The target was CutA1, a divalent ion tolerance protein.

Target sequence (residues written without a prefix): MYVLVYITASNHEVAKKIASHLLESKLVACANIFPIESMYWWRGKIENDNEVAIILKTKEKLVKKIIEEVKKLHSYTNPCIIAIPIIHGSEEFLKWIDEETI

Starting antibody Fv (heavy chain H: and light chain L:, each numbered sequentially): VH: EVQLLESGGGLVQPGGSLRLSCAASGFTFSSYIMAWVRQAPGKGLEWVSRIGIEFDFTHYADSVKGRFTISRDNSKNTLYLQMNSLRAEDTAVYYCAGFQFGSDPHTLSEPSRLIQHWGQGTLVTVSS VL: DIQMTQSPSSLSASVGDRVTITCRASQSVENALAWYQQKPGKAPKLLIYKASRLQTGVPSRFSGSGSGTEFSLTISGLQPDDFATYYCQQDDVNTWTFGQGTKVEIK

Computed backbone of the complex, before any changes:
């Protein structure tokens, strides 16, 4: 099964480092990196924070390894690393994900 | 013409140091994962180390971790291996190798590529 | 490091034979398994990657199979050019390890 893996990072440099490692390790086929504004409760107030999101395209069987490798590189003690199932996709693109991953 | 040329091998005493170099030509060196692989005389292949592309992530075999340092200089198209605290079991021919993966997702006319280039090796002998 | 164990360590065969070499990993490597051919005095040559994917320019008589911890290389219709030493190699994220090699000799 094919999945997107969604990761948030504190800044662009951390996001690129994570993406580069996962691509070089053939754990993901590609990474989309984009700025986000994060909102969350902190000490009784809703905080605004500028972060960077990463969307990775890969296979479900690789997700455990991706989590392990990202935790080694991430500055957060509890980073956002979640998998989202791809229920359908173009056949040729999904095949490309298989070709570019282990 | 693609070429990887190793140099810096030779005879060294146990506990000594050597630095190997691998000069690359004929391809875009900066886009390749680079590695060192060694082969002791009459023995099999043993991976030693590799270095990544964008952030130069390094990985080492347990047998050399802490003693060897891999590095690259993309401006000189050169891969290096600094070998310290050498032991008799480090005696081998050391090969330089480069690896490039991937295909363009927008054009799927070719299957995924794995391009490899190998040097001819340089002999390191660690002996008293 | 993940350990790779090849079997047999050597074999004798004739032109036209079908030979199979096996490789066992000490822990799962999924499909991250390559096969190399090496002739004396030469650098290794990649034959198969991702367990079963034939490298460009490699004859179709070579085939690979397996996943997880058990893998095989099969040569169907052995040719004179195929007498060499063969290595399996795993490509884990942190380390790459080779099997000890299998020498294929002419009978």
């Amino acid at each position: 099964m094919y999945v997107l893996v969604y990761i948030t990072a504190s800044n662009h440099e951390v996001a690129k480092k994570i993406a580069s490692h996962l691509l070089e390790s053939k754990l993901v086929a590609c990474a989309n990196i984009f700025p986000i504004e994060s909102m969350y409760w902190w000490r009784g107030k809703i905080e605004n924070d500028n972060e960077v999101a990463i969307i990775l395209k890969t296979k479900e069987k690789l997700v455990k390894k991706i989590i392990e490798e990202v935790k080694k590189l991430h500055s957060y003690t509890n980073p956002c690393i979640i998998a989202i199932p791809i229920i359908h996709g173009s056949e040729e693109f999904l095949k490309w994900i298989d070709e570019e991953t282990i | 013409e693609v070429q990887l040329l190793e140099s810096g091998g030779g005879l060294v005493q146990p506990g000594g140091s050597l630095r190997l170099s691998c000069a690359a030509s004929g391809f875009t060196f900066s886009s390749y994962i680079m590695a060192w692989v060694r082969q002791a005389p009459g023995k099999g292949l043993e991976w030693v180390s590799r270095i990544g592309i964008e952030f130069d992530f390094t990985h080492y075999a347990d047998s050399v971790k802490g003693r060897f340092t891999i590095s690259r200089d993309n401006s000189k198209n050169t891969l290096y291996l600094q070998m310290n605290s050498l032991r008799a079991e480090d005696t081998a021919v050391y090969y330089c190798a480069g690896f490039q993966f991937g295909s363009d997702p927008h054009t799927l006319s070719e299957p995924s590529r794995l391009i490899q280039h190998w040097g001819q090796g340089t002999l390191v002998t660690v002996s008293s | 490091d993940i350990q790779m164990t090849q079997s047999p360590s050597s074999l004798s065969a004739s032109v036209g034979d079908r030979v199979t070499i096996t490789c066992r990993a000490s822990q799962s490597v999924e499909n991250a398994l390559a096969w190399y051919q090496q002739k004396p005095g030469k650098a290794p040559k990649l034959l198969i990657y991702k367990a079963s994917r034939l490298q460009t320019g490699v004859p179709s008589r070579f085939s690979g199979s397996g996943s997880g911890t058990e893998f095989s290389l099969t040569i169907s219709g052995l040719q004179p050019d195929d007498f060499a030493t063969y290595y399996c190699q795993q490509d884990d994220v942190n380390t790459w390890t080779f099997g000890q090699g299998t020498k294929v000799e002419i009978k």

All structures and outcomes here are computed predictions, untested by experiment.

The first trial made H:E54I and H:F55Y in CDR-H2. This variant was predicted to engage the target less strongly than its parent, the starting design. H:E54 had formed a salt bridge with the target's K16 and hydrogen bonds with S20 and E24, while H:F55 lay against K16, K17 and S20. The variant could not be placed reliably, so what replaced those contacts was unclear.

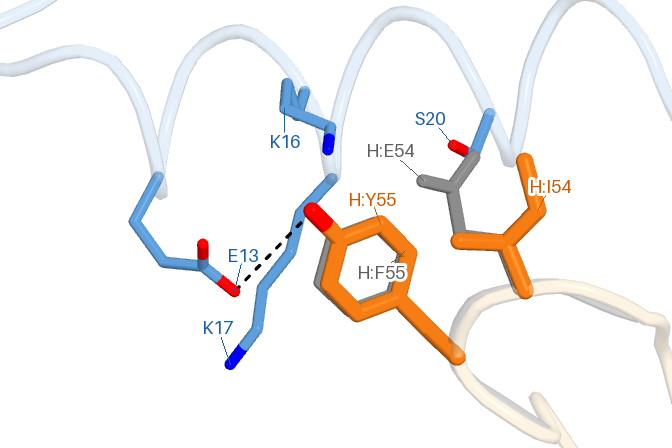
H:E54I and H:F55Y near K16, K17 and S20, with old side chains gray, new ones orange and target residues blue. Throughout, dashed lines are the polar contacts of just the one model drawn; a bond that most other predictions lack is treated as absent in the text.

Next came H:F57N and H:G102A, which probably impaired binding severely, according to the prediction. The H:F57 ring had rested on K17, S20, H21 and L73, whereas H:G102 in CDR-H3 only grazed K26 and E100. No dependable pose emerged, but a small, polar asparagine would plausibly cover that helical patch poorly.

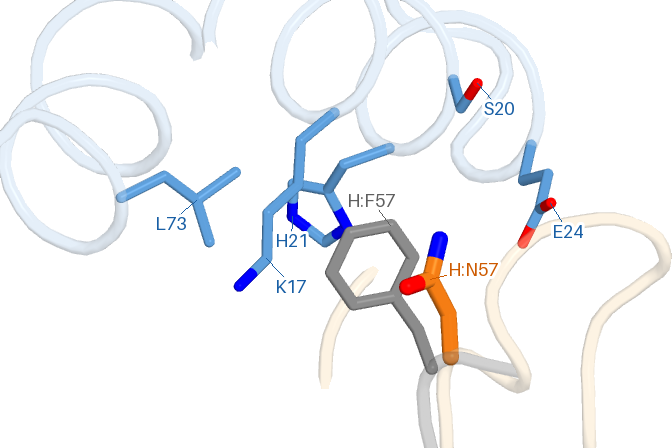
H:F57N laid onto the parent's pose, beside K17, S20, H21 and L73.

For the H:G52Y and L:N94K variant, predicted affinity fell. H:G52 had sat at the fringe of E24, and L:N94 in CDR-L3 near K65, E69 and K72. Tyrosine may have crowded CDR-H2, or lysine repelled the target's lysines, though the pose was too uncertain to tell.

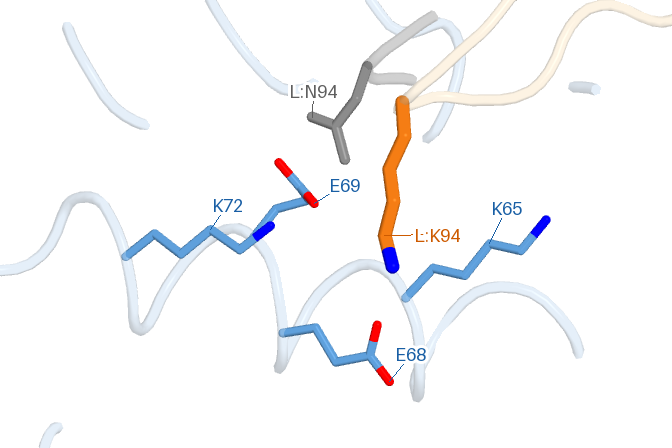
L:N94K near K65, E69 and K72.

Within the binder, L:K50N and L:N94E decreased the computed affinity. L:K50 in CDR-L2 had hydrogen-bonded to the backbone of D98, E99 and T101. The shorter, neutral asparagine might not reach those atoms, but without a trustworthy pose this remained a guess.

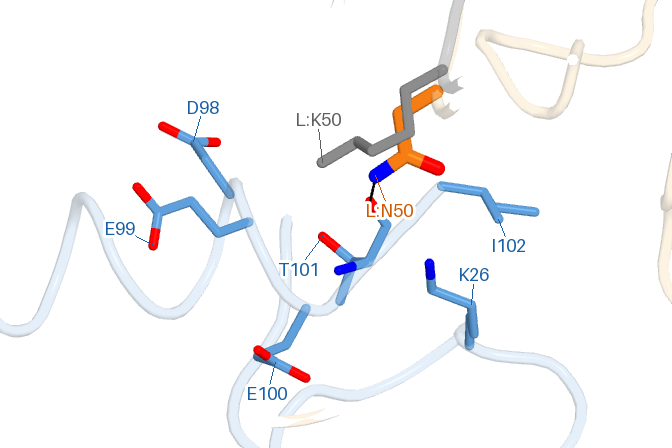
L:K50N beside D98, E99 and T101.

Modelled binding after H:I53L and H:F57Y deteriorated sharply. H:I53 had made a backbone hydrogen bond to E24, and the variant had no reliable pose. Although both mutations were conservative, shifted branching could have disturbed the loop, or the added hydroxyl could have fitted badly near L73.

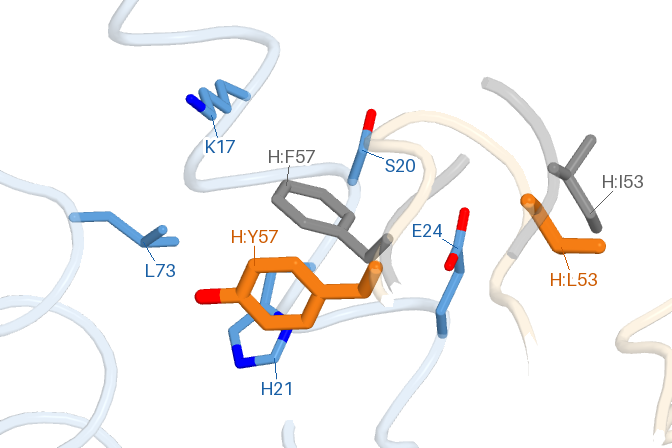
H:I53L and H:F57Y laid onto the parent's pose, near H21, E24 and L73.

For predicted binding, pairing H:F101W with L:D92Y was beneficial. The tryptophan in CDR-H3 kept phenylalanine's contact with K26 and also reached E100. In CDR-L3, where aspartate had only brushed K65, tyrosine lay against both K65 and I102. Elsewhere, L:D91 gained a salt bridge to K26 and L:N94 a hydrogen bond to S25. The larger rings may have filled out the interface, since lysine's hydrocarbon stem and isoleucine both suit aromatic packing. This design became the parent.

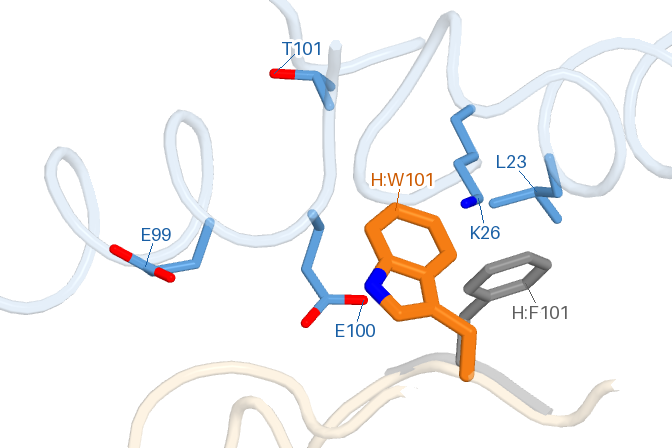
H:F101W beside K26 and E100.

The variant with H:F57R, H:G102E and H:P105L was expected to engage the target far less strongly than the new parent. H:F57 had covered K17, S20 and H21, H:G102 had skimmed E100, and H:P105 had leaned on W96. The new pose was unresolved, but like charges may have clashed, with arginine near K17 and glutamate near E100.

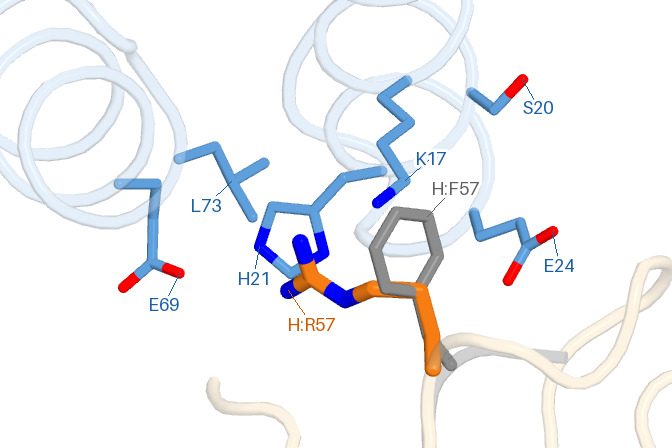
H:F57R laid onto the parent's pose, near K17, S20 and H21.

H:L108P with L:Y92I probably made little difference to modelled binding, and the parent stayed. Proline in CDR-H3 kept leucine's contact with the target's E92, and isoleucine still met K65 and I102, suggesting that this light-chain position did not require a ring. The H:W101 contact with E100 and the L:D91 salt bridge disappeared, perhaps offset by a new bridge from L:E30 to K65.

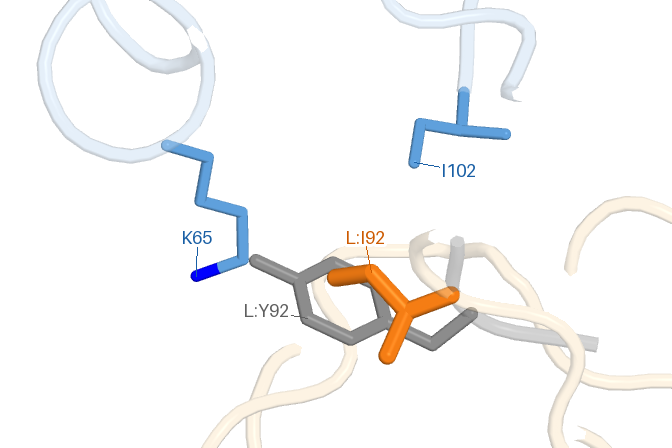
L:Y92I beside K65 and I102.

For the H:L108P and H:I115R variant, predicted affinity rose. Proline gave up the contact with E92, and neither residue at H:115 touched the target consistently. L:E30 picked up a contact with L62 and L:V93 one with S25, while L:N94 lost its bond to S25. These shifts did not clearly explain the gain, which may have come indirectly from the shape of CDR-H3. Both mutations were carried forward.

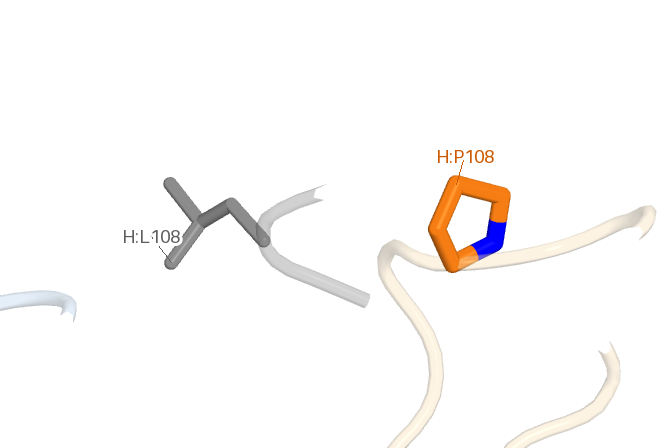
H:L108P, with the old binder laid onto the new pose and no target residue close enough to draw.

Within this binder, H:I53A and H:S112N decreased the expected affinity. Alanine preserved the backbone hydrogen bond to E24 but lost isoleucine's packing there, although H:I33 now touched E24. Asparagine stayed against E99 and traded serine's hydrogen bond with E100 for one to the E99 backbone. Either loss could have mattered.

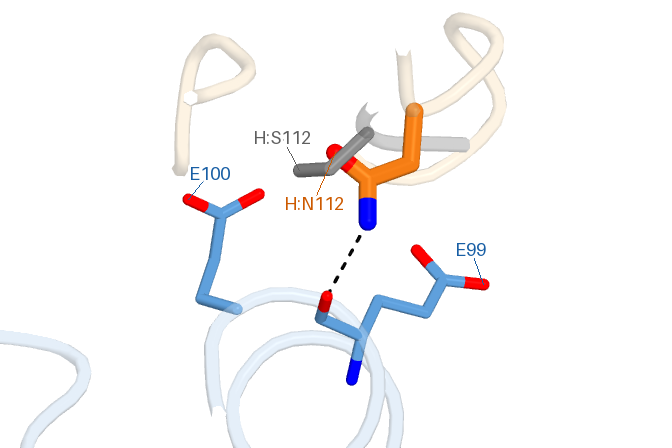
H:S112N beside E99 and E100.

Computed binding after H:W101Y and L:V93A deteriorated greatly. Tyrosine still met K26 but lost tryptophan's packing on E100 and its hydrogen bond to that residue's backbone. L:V93 had nestled among S25, L27, K65 and E69, whereas alanine scarcely reached K65, likely leaving a gap. The L:E30 contact with L62 and the L:D91 salt bridge also went.

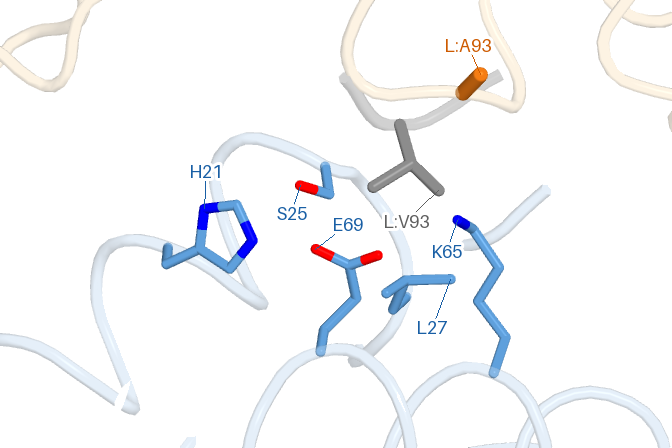
L:V93A among S25, L27, K65 and E69.

For modelled binding, H:W101K with L:K50H was harmful. The new lysine touched K26, a like charge, and no longer held E100. Histidine made only glancing contacts where L:K50 had bonded to the backbone of D98, E99 and T101, perhaps because it lacked lysine's reach and dependable positive charge.

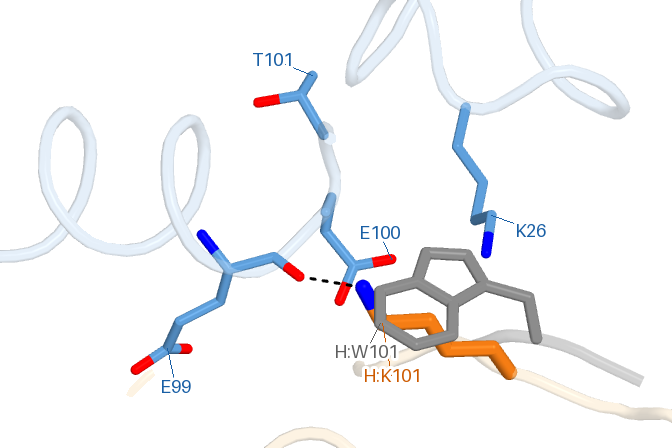
H:W101K near K26 and E100.

The H:F57Q and L:A32M variant was predicted to engage the target less strongly than the parent. Glutamine hydrogen-bonded to H21 but gave up the ring's contact with K17. Methionine in CDR-L1 touched I102 as alanine had, and L:E30 and L:K50 joined it there, while H:W101 lost E100 and L:E30 lost L62. The new contacts apparently did not make up for the old.

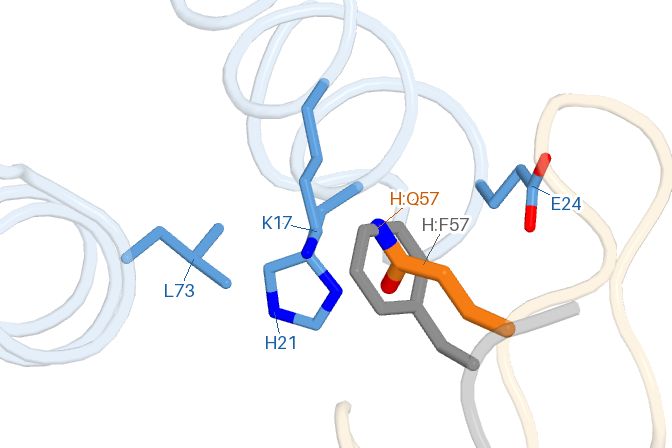
H:F57Q beside K17 and H21.

H:W101Q with L:K50L probably impaired binding, as modelled. Glutamine kept only the contact with K26, and leucine, whose side chain cannot donate hydrogen bonds, merely grazed E99 and I102. L:R53 lost its salt bridge to E99, although H:S103 gained a backbone hydrogen bond with W96. The hold on the target's acidic C-terminal end seemed to have loosened.

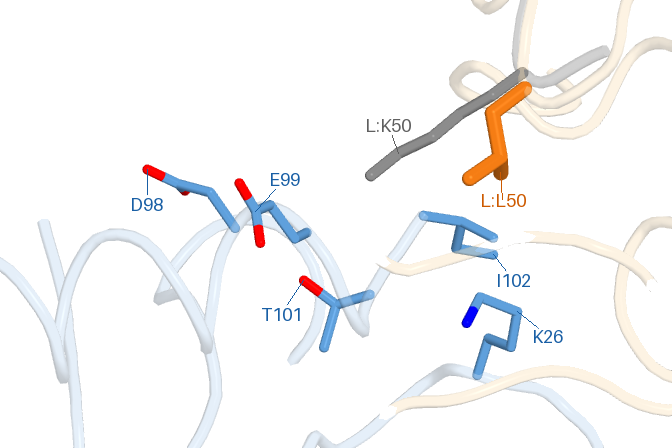
L:K50L near D98, E99, T101 and I102.

For the variant with H:E54L, H:D56G and L:D91F, predicted affinity rose. Leucine kept glutamate's packing on S20 and backbone bond to E24, and H:56 had no lasting contact before or after. Phenylalanine gave up the K26 salt bridge for a light touch on I102. H:W101 also lost its contacts with E100, and L:K50 its bond to E99, so the contacts did not explain the gain. Removing three negative charges may have eased repulsion from the target's acidic residues, or lowered the cost of shedding water. All three mutations were kept.

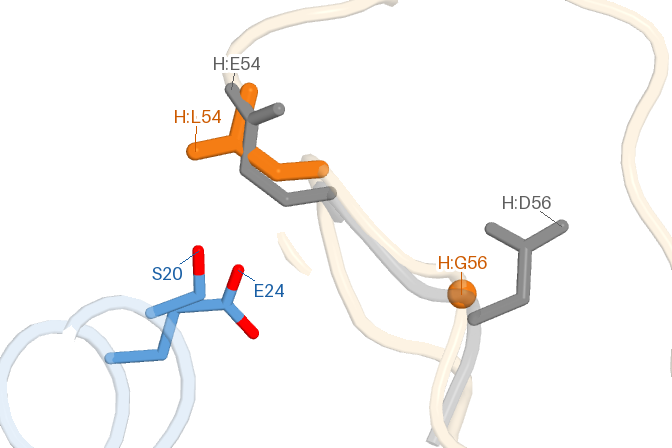
H:E54L and H:D56G near S20 and E24.

That design was the best overall, carrying H:E54L, H:D56G, H:F101W, H:L108P, H:I115R, L:D91F and L:D92Y. Its predicted binding was far better than the starting design's, with moderate confidence in the modelled interface.

Final sequence: VH: EVQLLESGGGLVQPGGSLRLSCAASGFTFSSYIMAWVRQAPGKGLEWVSRIGILFGFTHYADSVKGRFTISRDNSKNTLYLQMNSLRAEDTAVYYCAGFQWGSDPHTPSEPSRLRQHWGQGTLVTVSS VL: DIQMTQSPSSLSASVGDRVTITCRASQSVENALAWYQQKPGKAPKLLIYKASRLQTGVPSRFSGSGSGTEFSLTISGLQPDDFATYYCQQFYVNTWTFGQGTKVEIK

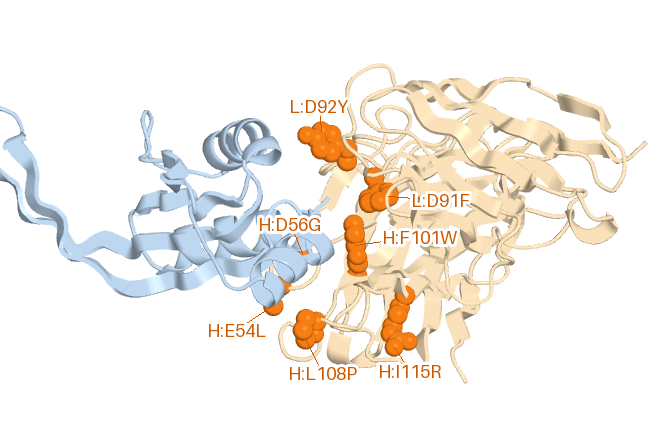
The final complex, with the target pale blue, the binder pale orange and side chains changed from the start as orange spheres.

Against CutA1, the predictions favored nonpolar side chains over the helix from K16 to E24, with phenylalanines at H:55 and H:57, and H:I53 and H:L54 adding packing and backbone hydrogen bonds. They favored tryptophan at H:101 against K26, a sizeable side chain such as tyrosine or isoleucine at L:92 against K65 and I102, and valine at L:93 beside L27. The acidic C-terminal end suited positive charges and hydrogen-bond donors, supplied by L:K50, L:R53 and H:S103. Acidic residues at H:54, H:56, L:91 and L:92 were dispensable, even those that had formed salt bridges.

The predictions argued against replacing H:F57 with anything more polar, even tyrosine, against shrinking H:W101 or L:V93, and against giving up the lysine at L:50. Because every trial combined mutations, these preferences were inferred from groups of changes, and none was established for a single residue.